# Side-chain replacements in a minibinder against a stress-response A/B barrel protein

An isoleucine on the face of a helix, with charged residues close by, marks the site considered here on the target, a stress-response A/B barrel domain-containing protein. The binder is a helical miniprotein of 82 residues. All structures and binding outcomes described here are computed predictions, and none comes from an experiment.

Target sequence: MVKHILFWALKPEKKQDAEEIVTELNRKFQNMQPQIKGLLKAEVGANYNGGEFDFALYTEFVDRVSEIAYQGHPEHVKIKEYIKAITVGKVCVDYEC

Starting binder sequence: SSRRYQNQLRELAAMNADNAAEQKRTLRESGDGRERAAARHQIRLAAEARRILAAGIRELEAGGDERVLDRTIRQIKRVFSR

This is the structural model for those sequences.
């Protein structure tokens, strides 16, 4: 199993819309999940502690091949472009378990 | 076994080709400039990934072990992070 976890900071002009953005992102990921072979779980959550990052994506994949194929999957690319348009930074951690 | 690692890279190569074909369809059919630019970018990344996968498969066929698989996968991750 692979865990693929990202944190993002919203653009300043988007921070007031954080709740709506997280709700919409969850909808997009739930709609995408059945189309991605080996994507077992996806969830988006708002950071309630404050700090540098405004929201996180948590994903689980069956294996490394599935996680890598997800990176180039057309449905994921659409979501990636949406996130890119509203964020200023991200960090990513991947690990096997 | 090296055959299992070869099969994993071949599966990834097939999935990469499918993803690229869909992006090429988008490039032909979309009138949206942002969508077309994203498709062109992904097509270029998929072409680089294809070359990396082919090289990894050849190295495994020549007697490479799991280290070849790991290196190939890391290279592909870097391509798609761009």
């Amino acid at each position: 199993m692979v865990k693929h976890i990202l944190f993002w900071a919203l653009k300043p002009e988007k921070k007031q819309d954080a709740e709506e953005i997280v709700t919409e992102l969850n909808r997009k990921f739930q709609n995408m999940q059945p189309q991605i072979k080996g994507l077992l779980k996806a969830e988006v959550g708002a950071n309630y502690n404050g700090g540098e990052f405004d929201f996180a994506l948590y994903t689980e994949f069956v294996d490394r091949v599935s996680e890598i194929a997800y990176q180039g999957h057309p449905e994921h690319v659409k979501i990636k472009e949406y996130i890119k348009a509203i964020t200023v930074g991200k960090v990513c951690v991947d690990y096997e378990c | 076994s090296s055959r299992r690692y070869q099969n994993q890279l071949r599966e990834l190569a097939a999935m990469n080709a499918d993803n690229a074909a869909e992006q090429k369809r988008t490039l032909r059919e979309s009138g949206d400039g942002r969508e077309r630019a994203a498709a062109r970018h992904q097509i270029r990344l998929a072409a680089e990934a294809r070359r990396i996968l082919a090289a990894g498969i050849r190295e495994l066929e020549a007697g490479g072990d799991e280290r070849v698989l790991d290196r190939t996968i890391r290279q592909i991750k870097r391509v798609f992070s761009r």

In the starting model, that isoleucine, target Ile68, is surrounded by Leu12 from binder helix 1 and by Ile73, Ile76 and Lys77 from helix 3. Helix 1 continues past target Ala69, Gly72 and Pro74, while helix 2 meets target Val77 and Glu81. Salt bridges join the binder to target Lys37, Arg64, Glu67 and Asp94.

Each round makes one or two replacements in the parent sequence, meaning the best design so far, and is judged against it. Replacements are carried forward only when they improve on that parent.

## Helix 1 and the surroundings of target Ile68

Round 1 makes the replacement N19G in helix 1, and predicted binding is weaker. In the parent sequence, binder Asn19 hydrogen-bonds to the backbone of target Ala69 and rests against target Gly72 and Pro74. The variant cannot be placed reliably on the target, so its contacts are unknown. Glycine has no side chain to make that bond and also tends to loosen helices, either of which could explain the loss.

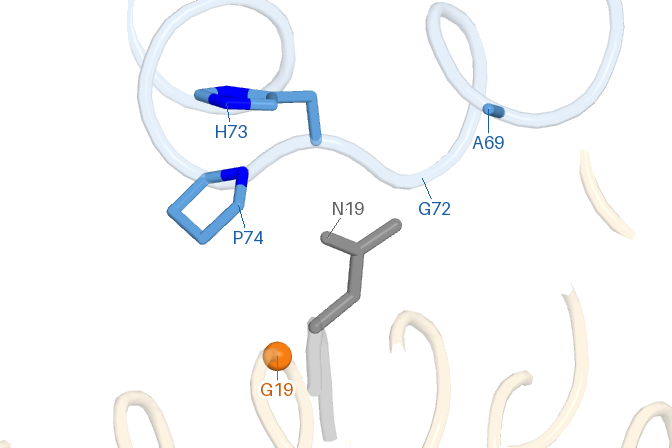
N19G is shown with the old side chain in gray, the new residue in orange, and target Ala69, Gly72, His73 and Pro74 in blue. In every panel, a dashed line is a polar contact in that particular model; the description keeps to bonds found in a majority of the models.

Round 2 tries N19Y, and the modelled interface deteriorates sharply. Again no dependable binding arrangement emerges. Tyrosine can form hydrogen bonds, but its hydroxyl lies at the far end of a rigid ring, which is probably too large for the place where asparagine approaches the target backbone.

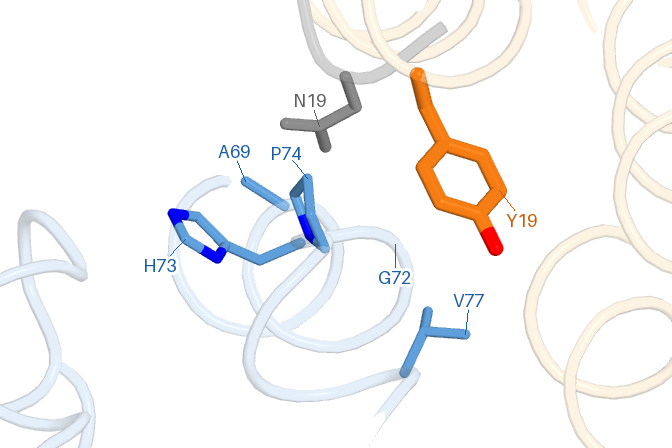
N19Y beside target Ala69, Gly72, His73, Pro74 and Val77.

In round 3, E11Q in helix 1 leaves predicted binding about the same. Binder Glu11 forms a salt bridge with target Lys37, whereas the neutral glutamine lies against target Val65. The charge pair seems to contribute little, as is common for salt bridges open to water, or else the new contact makes up for it.

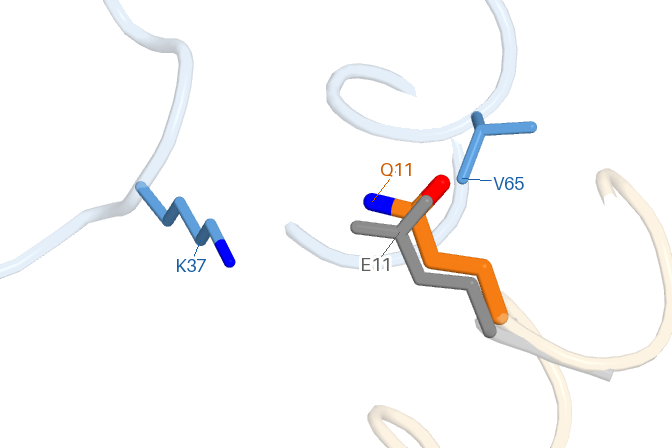
E11Q with target Lys37 and Val65.

Round 4 combines E22Y+I73W, with no appreciable predicted gain or loss. In helix 1, Tyr22 keeps the glutamate's contact with target Pro74 and adds a hydrogen bond to target Lys78. In helix 3, Trp73 covers target Arg64 and Ile68 as isoleucine does, and also reaches Val65. The pair of aromatic rings is accommodated, but the added contacts bring no net benefit.

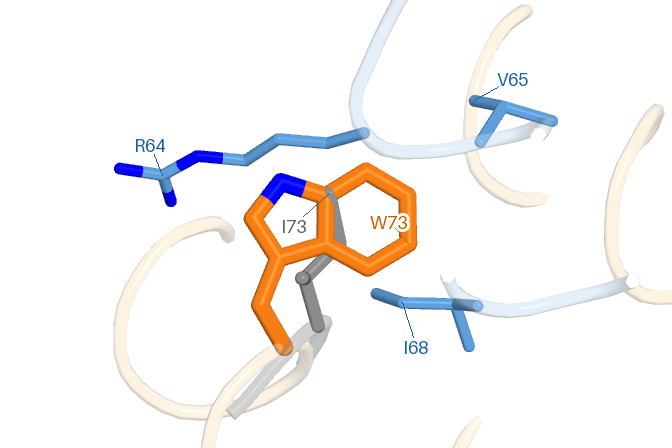
I73W against target Arg64, Val65 and Ile68.

Round 5 introduces N19V, and the variant is expected to be a much weaker binder. Its position on the target is too uncertain for contacts to be assigned. Valine is close to asparagine in size, but it branches near the backbone and its side chain cannot hydrogen-bond to target Ala69. Together with the glycine and tyrosine results, this suggests that both shape and polarity matter here.

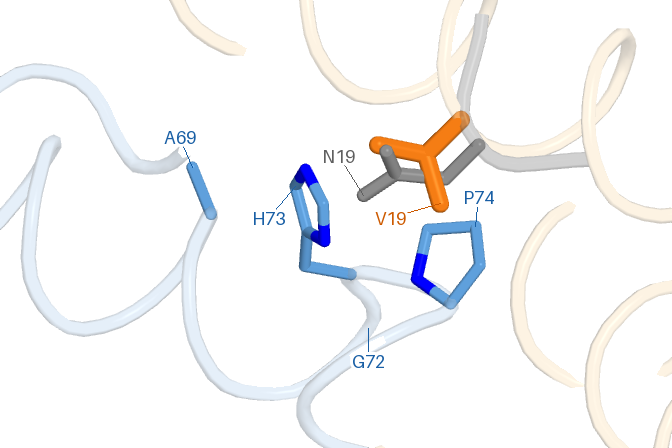
N19V near target Ala69, Gly72, His73 and Pro74.

With M15Q+K77Y in round 6, predicted binding is essentially unchanged. In helix 1, binder Met15 leans on target Ala69, which glutamine only grazes. In helix 3, binder Lys77 forms salt bridges with target Glu67 and Asp94; tyrosine gives these up, but stays on target Ile68 and hydrogen-bonds to Asp94. Binder Arg74 also comes near the similarly charged target Arg64. These changes may each be small, or they may offset one another.

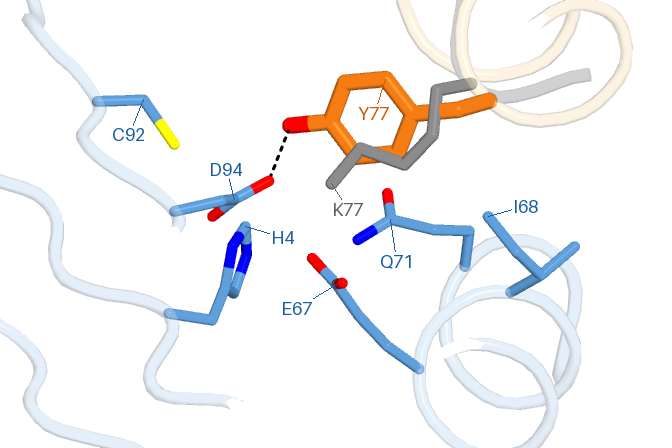
K77Y among target Glu67, Ile68, Gln71 and Asp94.

Round 7 tests K77R, which is expected to leave affinity about where it is. Arginine reproduces the lysine's salt bridges to target Glu67 and Asp94 and its contact with target Ile68, so the two long, positive side chains appear interchangeable. The starting design remains the parent sequence.

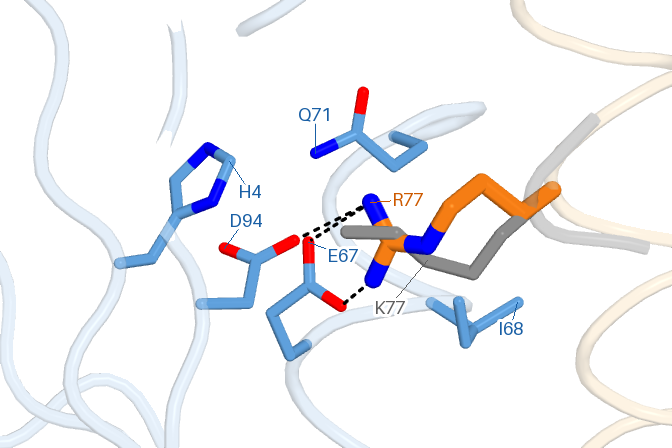
K77R with target Glu67, Ile68, Gln71 and Asp94.

## Helix 2 and the charged borders of the site

Round 8 places A38V in helix 2, and the modelled interface improves greatly. Both alanine and valine touch target Glu81, but valine offers more nonpolar surface and may fit more snugly against the glutamate's carbon chain. Elsewhere, binder Arg34 gains a salt bridge to Glu81, and binder Lys77 packs less closely with target Glu67 while keeping their charge pairing. These modest shifts do not fully explain the size of the gain. A38V enters the parent sequence.

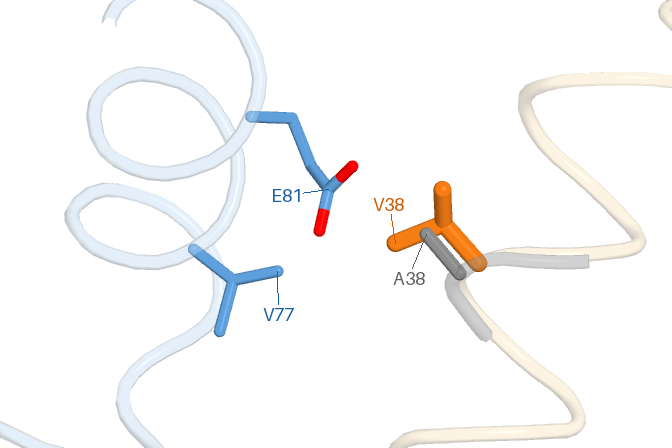
A38V beside target Val77 and Glu81.

Round 9 reverses a charge with K77E and gives a predicted loss. The glutamate still touches target Ile68, but the salt bridges to target Glu67 and Asp94 are gone, and a negative charge now sits close to Glu67. Repulsion is a plausible cause. Binder Gln8 also loses contact with target Val65, and binder Arg34 no longer pairs with target Glu81.

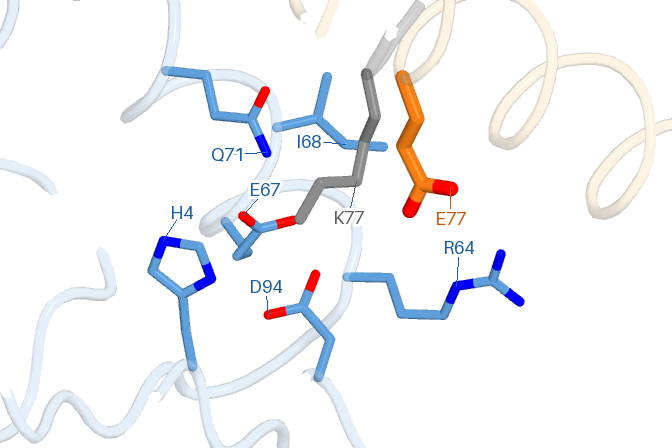
K77E among target Arg64, Glu67, Ile68 and Asp94.

Round 10 reverses a charge in helix 1 with E22R, and predicted binding holds level. Arginine lies on target Pro74 just as glutamate does, and binder Asn19 picks up a contact with target His73. The proline ring presumably meets the hydrocarbon part of either side chain, leaving the charge at the tip with little influence.

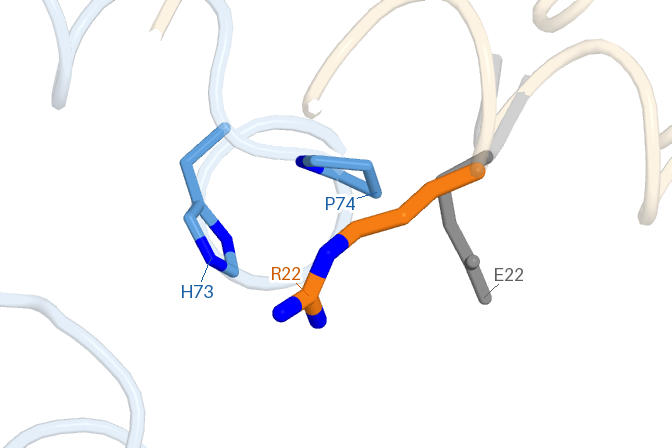
E22R next to target His73 and Pro74.

In round 11, K77Y is made alone, now alongside Val38, and the expected affinity hardly moves. Tyrosine exchanges the lysine's salt bridges for a place against target Ile68 and Gln71. A positive charge thus seems dispensable here, which supports repulsion as the problem with glutamate. The bridge from binder Arg34 to target Glu81 also disappears without evident cost, so it is unlikely to be the main source of the gain from A38V.

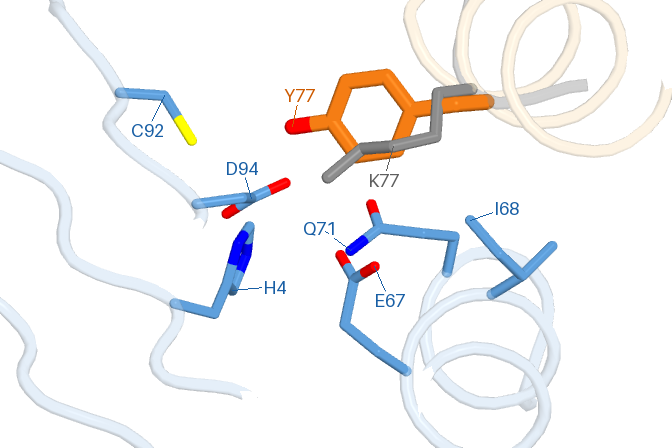
K77Y beside target Glu67, Ile68, Gln71 and Asp94.

Round 12 pairs E22V+Q42F, and predicted binding is far weaker. Binder residue 22 still touches target Pro74, and residue 42, in helix 2, still touches target Val77. The Arg34 salt bridge is lost, as in the preceding round, so the contacts do not account for the drop. Since position 22 accepts tyrosine and arginine, crowding by phenylalanine is a reasonable suspicion. However, valine is a poorer helix former than glutamate, and neither replacement is tested alone.

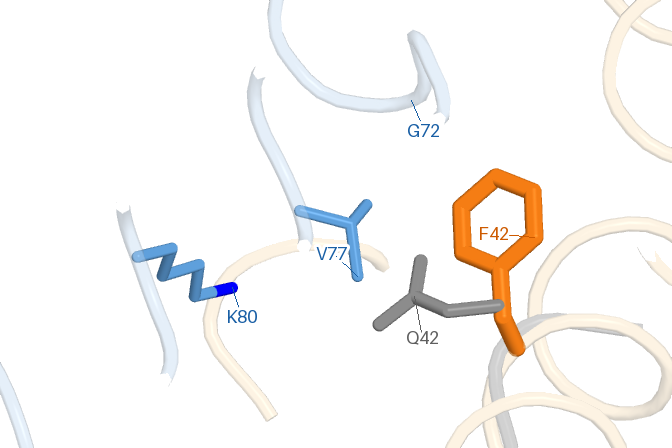
Q42F with target Gly72, Val77 and Lys80.

Round 13 shortens a helix 1 side chain with E11D, and the modelled interface is about as good as before. In the parent sequence, binder Glu11 pairs with target Lys37 and also touches target Val65. Aspartate keeps the charge but makes no persistent contact with the target, probably for lack of reach.

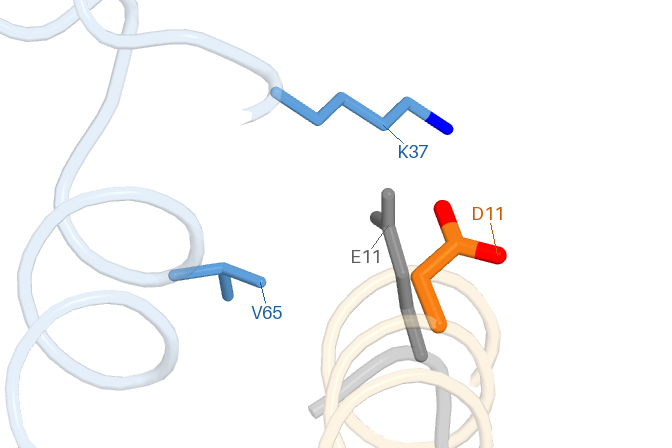
E11D near target Lys37 and Val65.

Round 14 makes E11A, with no clear change in predicted binding. Alanine lacks the charge and keeps neither of the glutamate's contacts. Glutamine, aspartate and alanine all perform like the parent, which suggests that binder position 11 and its link to target Lys37 are peripheral. A38V is still the only replacement carried forward.

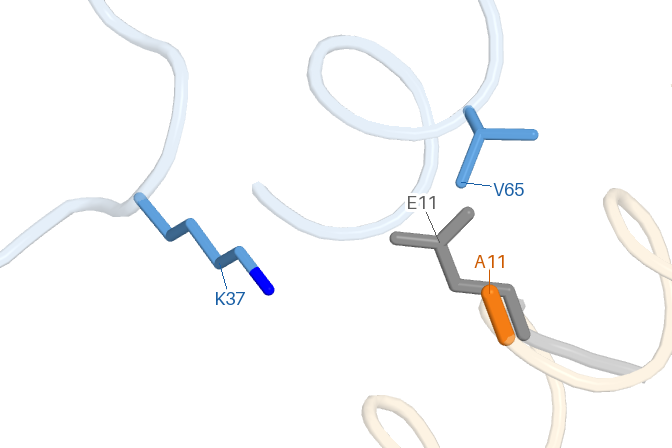
E11A alongside target Lys37 and Val65.

## The target surface from Arg64 to Val77

Round 15 combines Q23H+I76T, and predicted binding is stronger. In helix 1, binder Gln23 touches only target Pro74; histidine keeps that contact, extends to target Val77 and hydrogen-bonds to the backbone of target Gly72. In helix 3, the smaller, more polar Thr76 stays on target Ile68 as isoleucine does.

Nearby, binder Met15 gains contact with target Val65 and binder Asn19 with target His73. Binder Glu11 approaches the like charge of target Asp63, while binder Gln8 and Arg34 lose their links to the target. The histidine's closer fit is an appealing explanation, but its effect cannot be separated from the threonine's. Both replacements join the parent sequence.

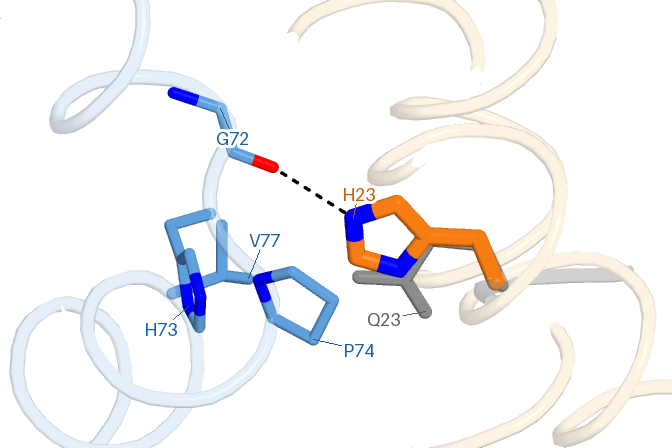
Q23H with target Gly72, His73, Pro74 and Val77.

In round 16, L12M in helix 1 is expected to reduce affinity substantially. Binder Leu12 sits across target Val65, Ile68 and Ala69, whereas methionine leaves Ala69 and reaches toward Arg64. Binder Glu11 also trades its salt bridge with target Lys37 for contact with Val65, which binder Met15 no longer touches. Both side chains are hydrophobic, so shape is the likely difference: branched leucine may fill this patch better than a slender, flexible chain.

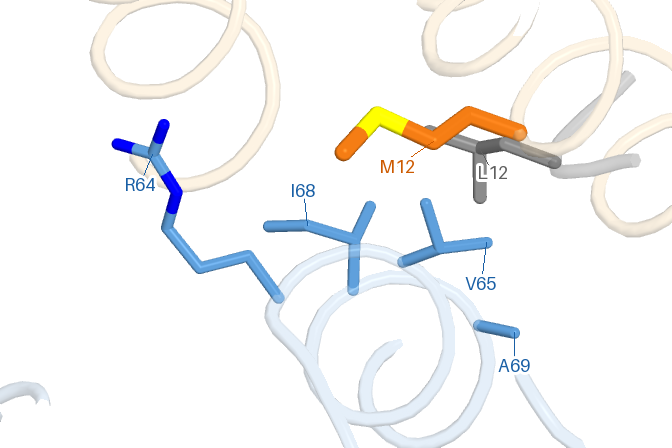
L12M against target Arg64, Val65, Ile68 and Ala69.

Round 17 introduces N19H+H23E, and the result is a large predicted loss. Binder His19 still touches target Ala69, Gly72, His73 and Pro74, but lacks the asparagine's hydrogen bond to the Ala69 backbone. Binder Glu23 retains only Pro74, giving up target Val77 and the bond to Gly72. Among other shifts, binder Phe80 leaves target Ile68. The outcome agrees with the earlier sensitivity of position 19, although H23E may share responsibility.

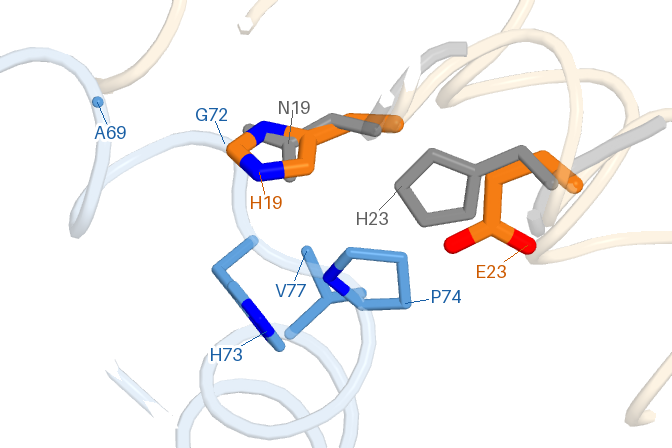
N19H+H23E beside target Ala69, Gly72, His73, Pro74 and Val77.

Round 18 tests H23F, and the variant is expected to bind about as well as the parent sequence. Phenylalanine covers target Pro74 and Val77 but cannot make the histidine's hydrogen bond to the backbone of target Gly72, which now bonds with binder Asn19. Either ring packing matters more than that bond, or the asparagine compensates. Histidine is retained.

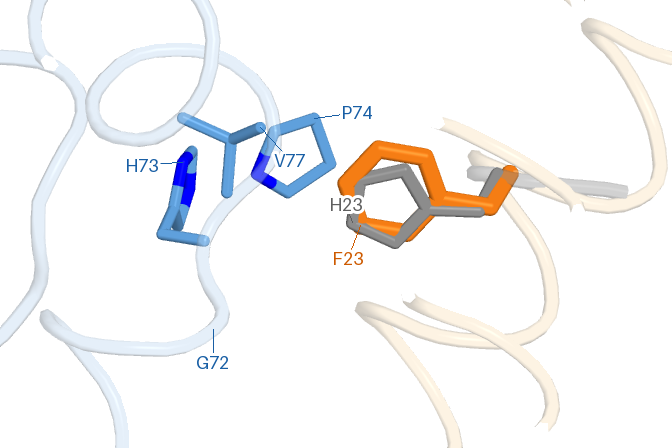
H23F near target Gly72, His73, Pro74 and Val77.

Round 19 makes I73L in helix 3, and the modelled interface improves. Leucine meets the same target residues as isoleucine, Arg64 and Ile68. Elsewhere, binder Met15 moves from target Val65 to Lys37, binder Glu11 touches Val65, and binder Phe80 leaves Ile68. These contacts offer no clear explanation, though leucine's different branching and greater preference for helices may help. I73L is carried forward.

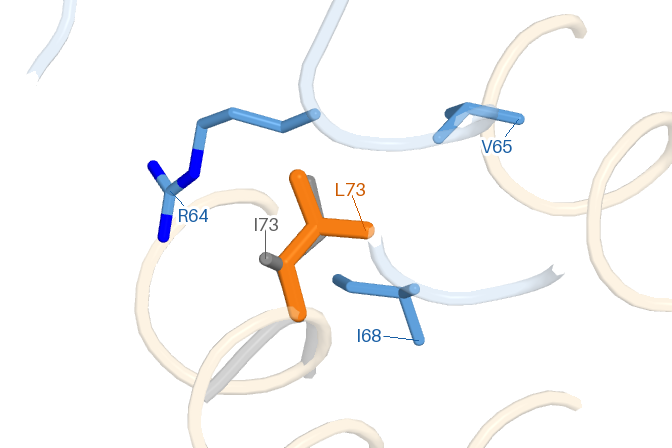
I73L against target Arg64, Val65 and Ile68.

## The interface as a whole

The best design of the series carries Q23H+A38V+I73L+I76T and is expected to be a much stronger binder than the starting design.

Final binder sequence: SSRRYQNQLRELAAMNADNAAEHKRTLRESGDGRERAVARHQIRLAAEARRILAAGIRELEAGGDERVLDRTLRQTKRVFSR

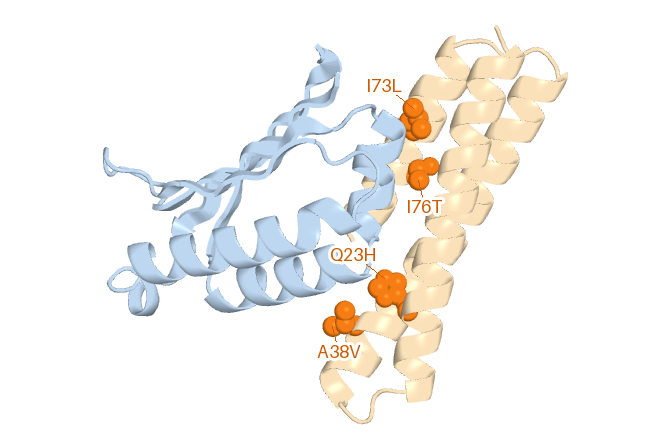
The whole final complex, with the target in pale blue, the binder in pale orange and the side chains that differ from the start as orange spheres.

The predictions favor closely fitted aliphatic side chains around target Ile68, with leucine preferred to methionine at binder position 12 and to isoleucine at position 73. Opposite target Glu81, they strongly favor valine over alanine at binder position 38. Between these patches they call for asparagine at binder position 19, whose small amide bonds to the backbone of target Ala69. A ring at binder position 23, histidine or phenylalanine, suits target Pro74 and Val77, although the predicted gain there is seen only together with Thr76.

Charge requirements are looser. Binder position 11 accepts neutral or shorter side chains, position 22 accepts either charge, and position 77 accepts lysine, arginine or tyrosine. The predictions argue against a negative charge at binder position 77, next to target Glu67, against the combination E22V+Q42F, and against exchanging binder Asn19 for glycine, valine or a bulky ring.